Mutating a nanobody against a bacterial CENP-V/GFA protein

The target was a bacterial CENP-V/GFA domain-containing protein.

Target sequence: MTTKAYTGGCACGAIRYEIAADPIMAGHCQCRDCQYDSGTGHASHLAFPRAAARLSGPATHWDKPAASGNMVTRAFCPTCGTPVYSTNAAMPDLVFVRAASLDDPARFVPQLVVWTRSGQAWDTLDPTLPKFETMPAM

Starting nanobody, numbered sequentially along the chain: EVQLVESGGGLVQPGGSLRLSCAASGFDIRLFIMSWVRQAPGKGLEWIGRIYLTGSTDYNPSLQSLVTISRDNSKNTLYLQMNSLRAEDTATYYCARRSLFNPKEIYWGQGTTVTVSS

Computed backbone of the complex, before any changes:
């Protein structure tokens, strides 16, 4: 049986995506950039093969080096402000979709939390998730 | 200490089936990309497939009809099910661990040998 595609976009509908693949990773990031991006204590991401993603609509891109030093490009809707996806130069074959931008956000099942070093005391996440001060495998 | 220990290899007749295991210790297999790779005698490495953190799988198209990768997270163990084996499937089979966030870092098991002969 084939997995149903992941669809979503911004709140106003100007940006849309359809991704014909399963996510390869899903999790939360508590870095400061992701806090600014989300407007809360973390951003929630699903990583997909970039080649499987069909993205449309007028996204504004903002480039900033992450705390890791890698260039991260964040895409948001210039009309409604919704953060939709990001890319990371260190992982050029991946696109990171915001869980909140999914048409069905319940399909998001987080597996880990990264960058807890900058996590806010008021941002209580599932205590059973594996947590990393920065990134796994370092 | 990170360890990957493959088992389940041996002699099997053509047309047979075999399930290989890779017992992982020192890390949680849910947090890494896990792969199977094989090397036939005198040949280079051939990628078989991988299982991602979410449990989704990706296979070498030439082997896709023969193999299934799965894992048992409660046993921290990766599996390779092989069916309809042929003499050309004779190889040493390795499991490997790769980080999504640092993909150049690969940790290899020692391998298990499968011999397919009549």
């Amino acid at each position: 049986m084939t997995t149903k595609a992941y669809t979503g976009g911004c709140a106003c509908g100007a940006i849309r995506y359809e991704i014909a693949a399963d996510p390869i990773m899903a999790g939360h990031c508590q870095c400061r950039d992701c806090q600014y991006d989300s407007g809360t204590g973390h951003a929630s991401h699903l990583a997909f093969p970039r080649a499987a993603a069909r993205l449309s609509g007028p996204a504004t891109h903002w480039d900033k080096p992450a705390a890791s030093g890698n260039m991260v490009t964040r895409a948001f809707c210039p009309t409604c402000g919704t953060p939709v996806y990001s890319t990371n130069a260190a992982m050029p074959d991946l696109v990171f979709v915001r869980a909140a931008s999914l048409d069905d956000p319940a399909r998001f099942v987080p597996q880990l939390v990264v960058w807890t070093r900058s996590g806010q005391a008021w941002d209580t996440l599932d205590p059973t998730l594996p947590k990393f001060e920065t990134m796994p495998a370092m | 200490e990170v360890q990957l220990v493959e088992s389940g290899g041996g002699l099997v007749q053509p047309g047979g089936s075999l399930r290989l295991s890779c017992a992982a210790s020192g890390f949680d297999i849910r947090l890494f990309i896990m792969s199977w790779v094989r090397q036939a005698p005198g040949k280079g490495l051939e990628w078989i497939g991988r299982i991602y953190l979410t449990g989704s799988t990706d296979y070498n198209p030439s082997l896709q009809s023969l193999v299934t990768i799965s894992r048992d997270n409660s046993k921290n163990t990766l599996y390779l099910q092989m069916n309809s084996l042929r003499a050309e499937d004779t190889a040493t089979y390795y499991c490997a661990r790769r980080s999504l966030f640092n993909p150049k870092e690969i940790y290899w098991g020692q391998g298990t040998t499968v011999t397919v002969s009549s």

Every structure and outcome here reflects a computed view of the interface, and none was measured in a lab.

The nanobody mutant Thr54→Leu was predicted to bind more weakly than the starting design, which served as the reference. In CDR2, Thr54 had hydrogen-bonded to the backbone of target Pro23 and rested against Pro23, Ile24 and Met25. Leucine has no hydroxyl to make that bond, a plausible reason for the loss, although the mutant could not be placed reliably on the target.

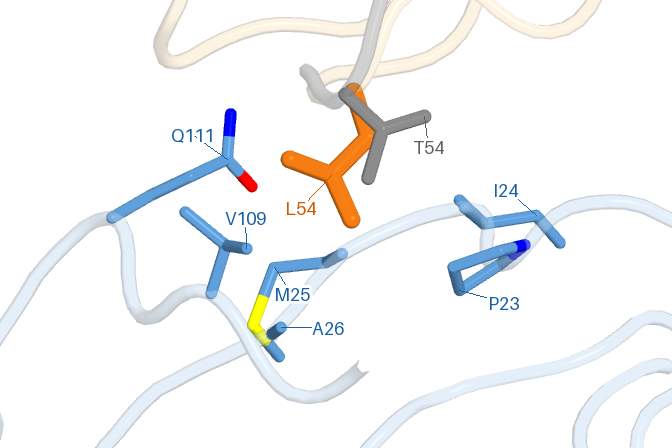
Thr54→Leu, with the old side chain in gray, the new one in orange and target residues, including Pro23, Ile24 and Met25, in blue. Throughout, dashed lines are the polar contacts of just the one model drawn; the description keeps to bonds found in a majority of the models.

With Leu53→Phe, predicted binding went down. Leu53 had touched target Met25, paired backbone to backbone with Ile24 and made a backbone hydrogen bond to Gln111. A bulkier ring may have disturbed this close fit, but there was no trustworthy pose to confirm it.

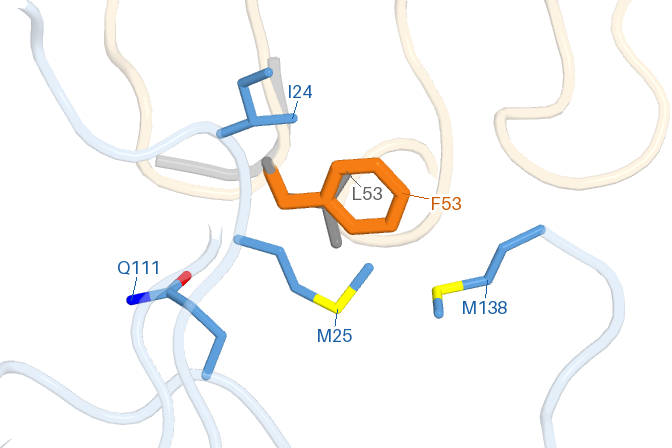
Leu53→Phe beside target Ile24, Met25 and Gln111.

As for Leu31→Tyr, modelled binding was essentially unaffected. This CDR1 leucine lay against target Leu112, Pro130 and Phe132, and tyrosine kept those partners while reaching Pro136. Binder Leu100 also picked up target Ile24. The patch apparently had room for a ring, but the added contacts brought no clear benefit, and leucine stayed.

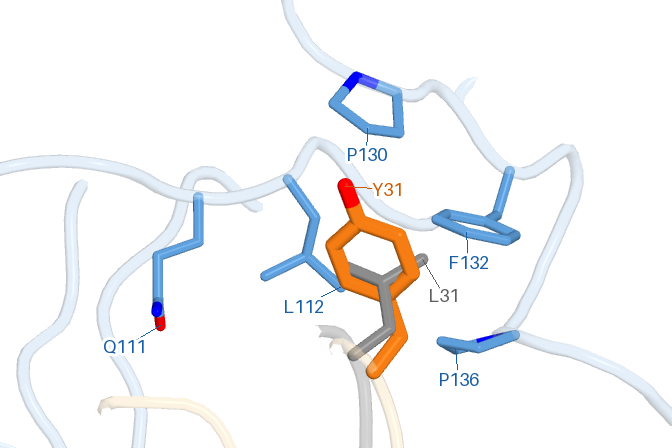
Leu31→Tyr with target Leu112, Pro130, Phe132 and Pro136.

The Ser56→Met mutant behaved much like the reference in the prediction and was not kept. Serine in CDR2 touched target Asp22, and methionine extended to Ile24 as well, suggesting that a longer neutral side chain fitted here without adding much.

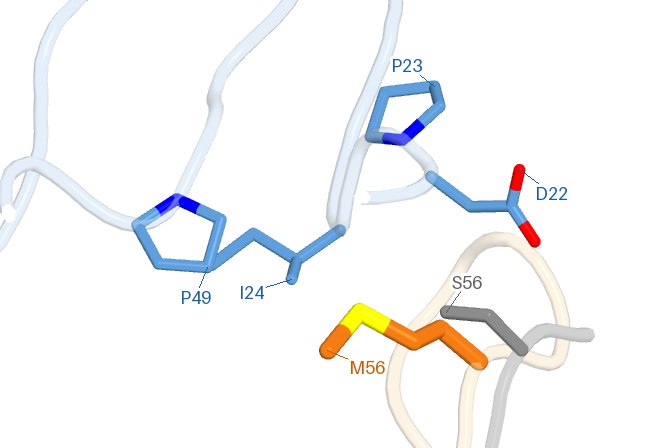
Ser56→Met near target Asp22, Pro23 and Ile24.

The Leu100→Phe mutant was expected to bind more strongly, and it became the reference. From CDR3, leucine had reached only target Met25 and Leu94. Phenylalanine retained both and added Ile24, Ala47, Met91 and Phe96. Its broad ring probably filled this hydrophobic surface, formed largely by strands, more completely.

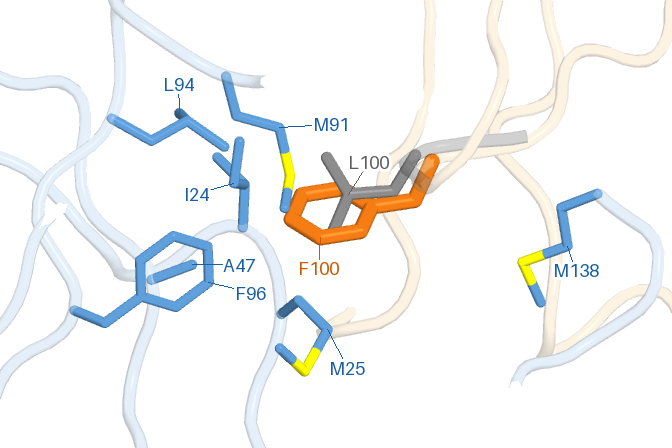
Leu100→Phe among target Ile24, Met25, Ala47, Met91, Leu94 and Phe96.

When Leu31→Phe and Asn102→Arg were made together, computed binding went up, and both were carried forward. In the reference, Leu31 touched target Pro130 and Phe132, to which phenylalanine added Leu112 and Pro136. Position 102 in CDR3 traded target Met138 for Met135, and binder Phe32 came against target Pro136. Better nonpolar packing may have helped, but tyrosine at 31 had made the same contacts without a gain, and neither mutation could be credited alone.

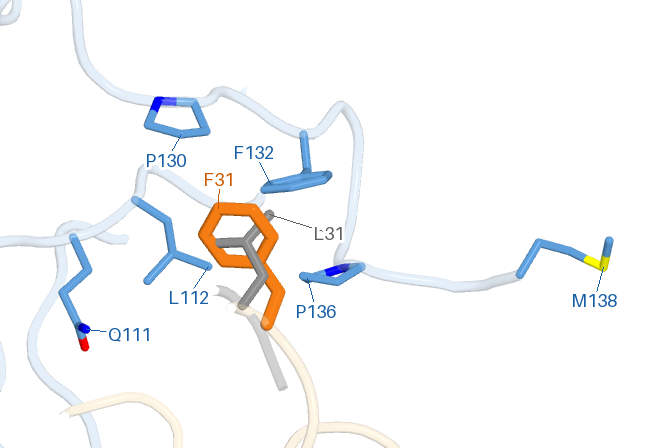
Leu31→Phe with target Leu112, Pro130, Phe132 and Pro136.

In the case of Phe32→Thr, predicted binding suffered. The CDR1 ring had lain against target Pro136 and Ala137, whereas threonine found no lasting contact, presumably because it was too short. Binder Arg97 gained packing and a hydrogen bond to the backbone at target Met138, which evidently did not compensate.

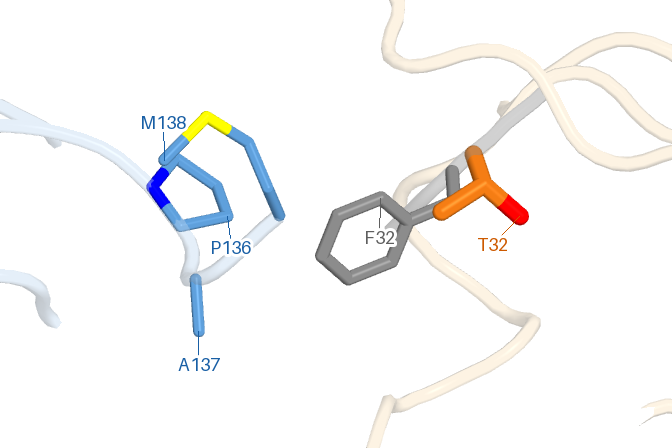
Phe32→Thr beside target Pro136, Ala137 and Met138.

The Phe101→Trp mutant was modelled as an improved binder and became the reference. Both CDR3 rings touched target Leu112, Val114, Met135 and Pro136, so the contacts alone did not explain the gain. The larger indole may simply have covered the same nonpolar patch more fully.

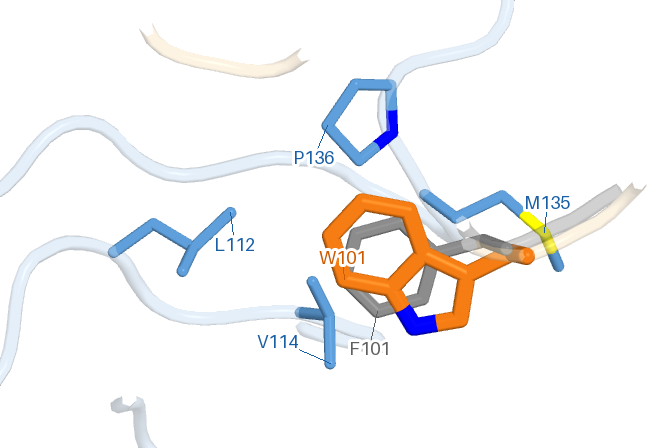
Phe101→Trp with target Leu112, Val114, Met135 and Pro136.

The Phe27→Arg mutant was predicted to bind more tightly than the reference and was adopted. Phenylalanine at this CDR1 position had no stable partner on the target. Arginine lay along target Ala137 and Met138 and hydrogen-bonded to the backbone of both, probably because it combines a long reach with donors suited to exposed backbone oxygens. Target Met138 also gained contact with binder Phe32 and Ser99 while losing Tyr107.

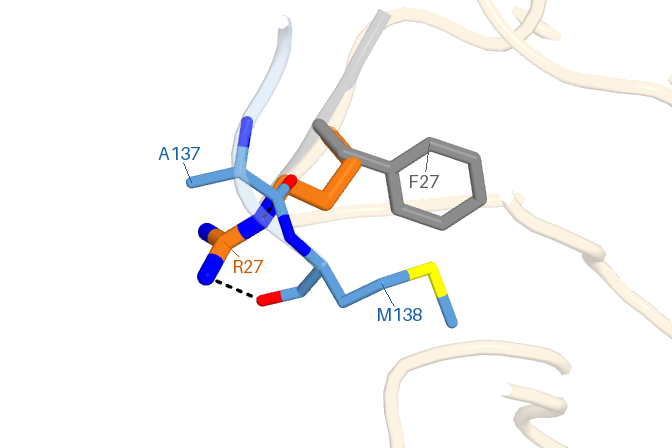
Phe27→Arg near target Ala137 and Met138.

With Tyr52→Arg, computed binding dropped sharply. The CDR2 tyrosine had rested on target Ile24, and a flexible, charged side chain was probably a poor substitute against that hydrophobic residue. The mutant's pose was too uncertain to show what arginine did instead.

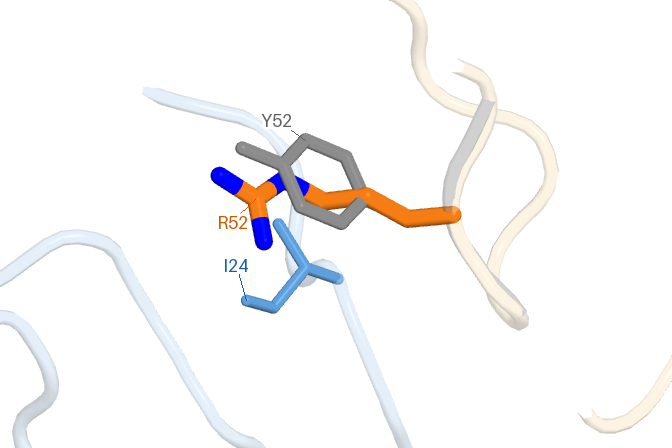
Tyr52→Arg laid onto the earlier design's pose, with target Ile24.

As for Phe100→Ile combined with Trp101→Phe, modelled binding suffered badly. Ile100 kept target Ile24, Met25 and Leu94 but lost Ala47, Met91 and Phe96, while Phe101 kept Met135 and Pro136 but lost Leu112 and Val114. Shrinking both side chains appeared to leave much of the hydrophobic surface uncovered, though this mutant could not apportion the cost.

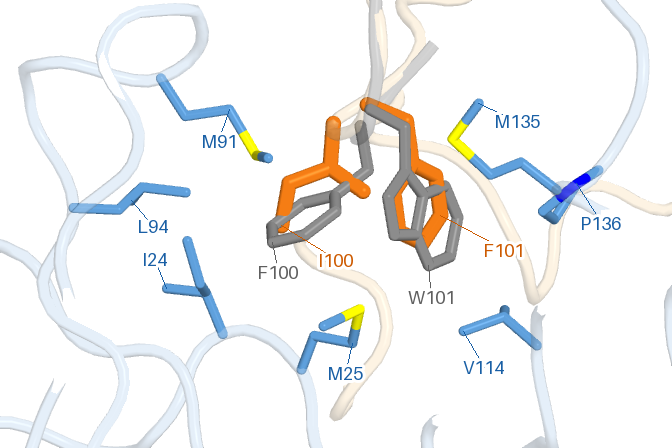
Phe100→Ile and Trp101→Phe with target Ile24, Met25, Met91, Leu94, Val114, Met135 and Pro136.

The Arg27→Trp mutant came out as a weaker predicted binder. Tryptophan made no persistent target contact, so the hydrogen bonds to target Ala137 and Met138 disappeared, and binder Phe32 and Ser99 lost Met138 too. Together with the original phenylalanine, this suggested that size could not replace arginine's flexibility and hydrogen bonding.

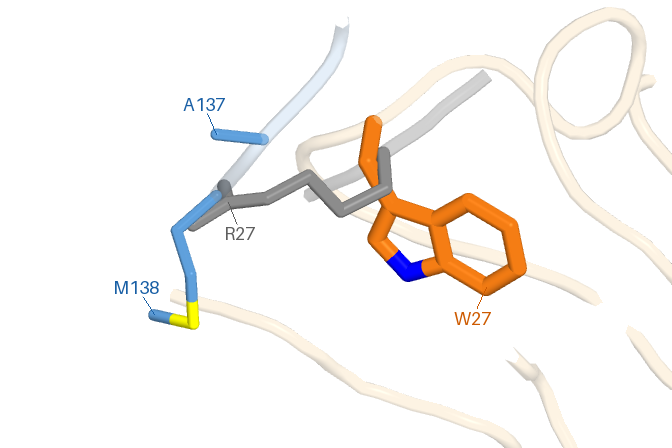
Arg27→Trp near target Ala137 and Met138.

The single mutant Phe100→Ile was expected to bind less well than the reference. Of the broad patch beneath the ring, isoleucine retained only target Leu94. Binder Arg102 and Pro103 also let go of target Met135 and Met91, respectively. Like leucine, isoleucine is hydrophobic, so the ring's size and shape probably mattered. The loss was milder than in the double mutant, implying that Trp101→Phe had carried its own cost.

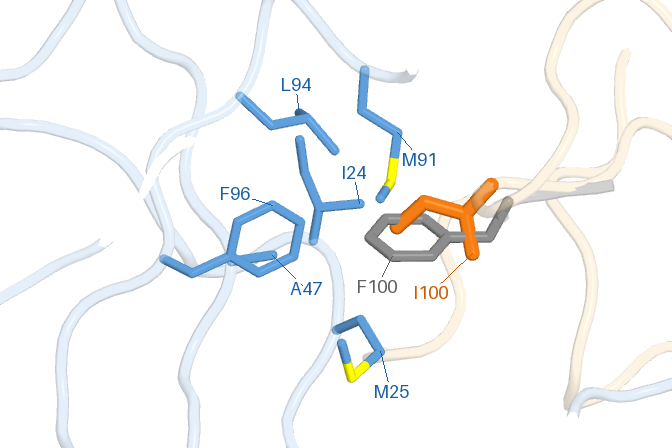
Phe100→Ile among target Ile24, Met25, Ala47, Met91, Leu94 and Phe96.

When Ser56→Asp was introduced, predicted binding fell steeply. In this reference, Ser56 hydrogen-bonded to the backbone of target Pro23, whereas aspartate held no stable contact. In CDR1, Arg27 lost its bond to target Ala137, and Phe32 lost target Pro136 and Ala137. Since methionine had been tolerated earlier, the likelier problem was the negative charge, perhaps repelled by target Asp22, rather than the missing hydroxyl alone.

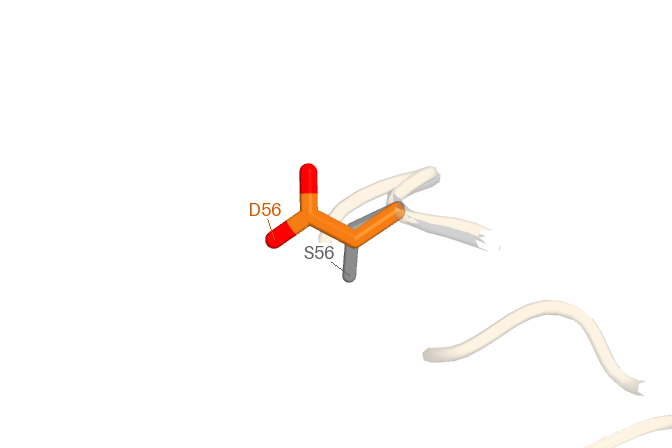
Ser56→Asp with the old binder laid onto the new pose and no target residue close enough to draw.

For Arg27→Tyr together with Phe31→Lys, computed binding suffered. Neither new side chain engaged the target, giving up arginine's bonds to Ala137 and Met138 and the ring's packing on Leu112, Pro130, Phe132 and Pro136. The nanobody shifted, breaking the backbone pairing of its Leu53 with target Ile24. A new salt bridge from binder Arg50 to target Asp93 did not offset these losses. Either mutation could have loosened CDR1.

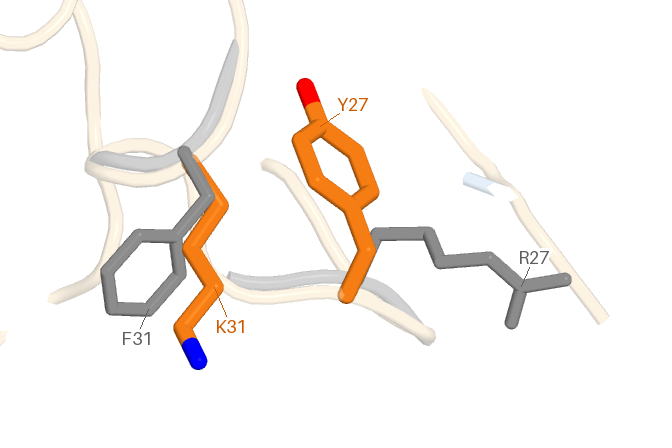
Arg27→Tyr and Phe31→Lys with the old binder laid onto the new pose and no target residue near enough to show.

The mutant carrying Ser99→Val and Trp101→Phe was modelled as a severely compromised binder. Valine touched target Met138, as serine had. Phe101 kept target Met135 but exchanged Leu112, Val114 and Pro136 for Met91 and Phe96. Binder Phe32 and Glu105 lost target Met138, and binder Arg102 lost Met135. This fitted a role for tryptophan in seating CDR3, although valine may have contributed to the loss.

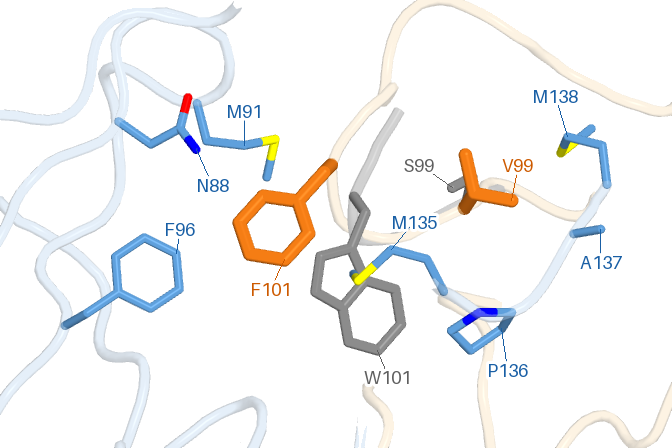
Ser99→Val and Trp101→Phe with target Met91, Phe96, Met135, Pro136 and Met138.

The mutant combining Phe31→Val and Thr54→Met was predicted to bind more weakly than the reference. Valine lost target Pro130 while keeping the ring's other partners. Methionine preserved the backbone pairing with target Ile24 and reached Ala26 and Gln111, but gave up the hydrogen bond to Pro23. That echoed the likely cost of Thr54→Leu, though the two mutations' effects could not be separated.

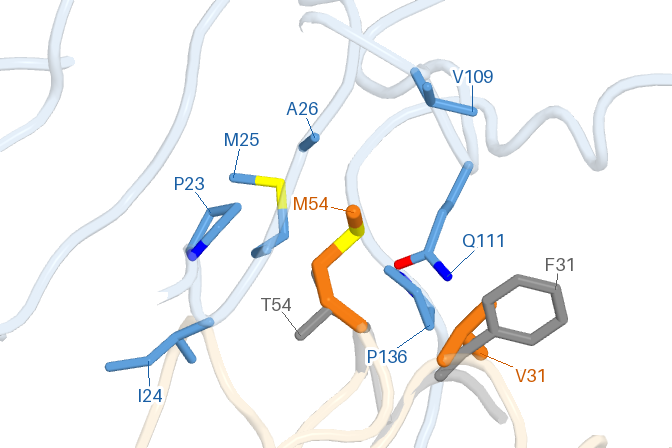
Phe31→Val and Thr54→Met with target Pro23, Ile24, Met25, Ala26, Gln111 and Pro136.

The best design overall carried Phe27→Arg, Leu31→Phe, Leu100→Phe, Phe101→Trp and Asn102→Arg. It was predicted to bind far better than the starting nanobody, with a confidently modelled interface.

Final sequence: EVQLVESGGGLVQPGGSLRLSCAASGRDIRFFIMSWVRQAPGKGLEWIGRIYLTGSTDYNPSLQSLVTISRDNSKNTLYLQMNSLRAEDTATYYCARRSFWRPKEIYWGQGTTVTVSS

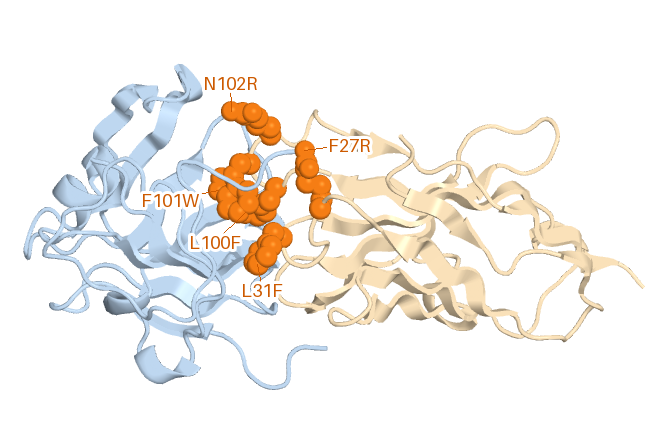
The whole final complex, with the target in pale blue, the binder in pale orange and side chains that differ from the start as orange spheres.

The predictions favored large aromatic side chains in CDR3: Phe100 across the target's hydrophobic patch around Met25, Leu94 and Phe96, and Trp101 against Leu112, Val114, Met135 and Pro136. In CDR1, they favored Arg27 bonding to the backbone of target Ala137 and Met138, with the Phe32 ring alongside. Binder Phe31 and Arg102 were supported only as a pair. In CDR2, they favored keeping Tyr52, Leu53 and Thr54 against target Pro23 to Met25, with the backbone pairing and threonine hydroxyl intact, and a neutral residue at 56. The binder changes to avoid, on this computed evidence, were smaller side chains at 32, 100 or 101, aromatics at 27, bulkier replacements at 53 or 54, arginine at 52 and aspartate at 56.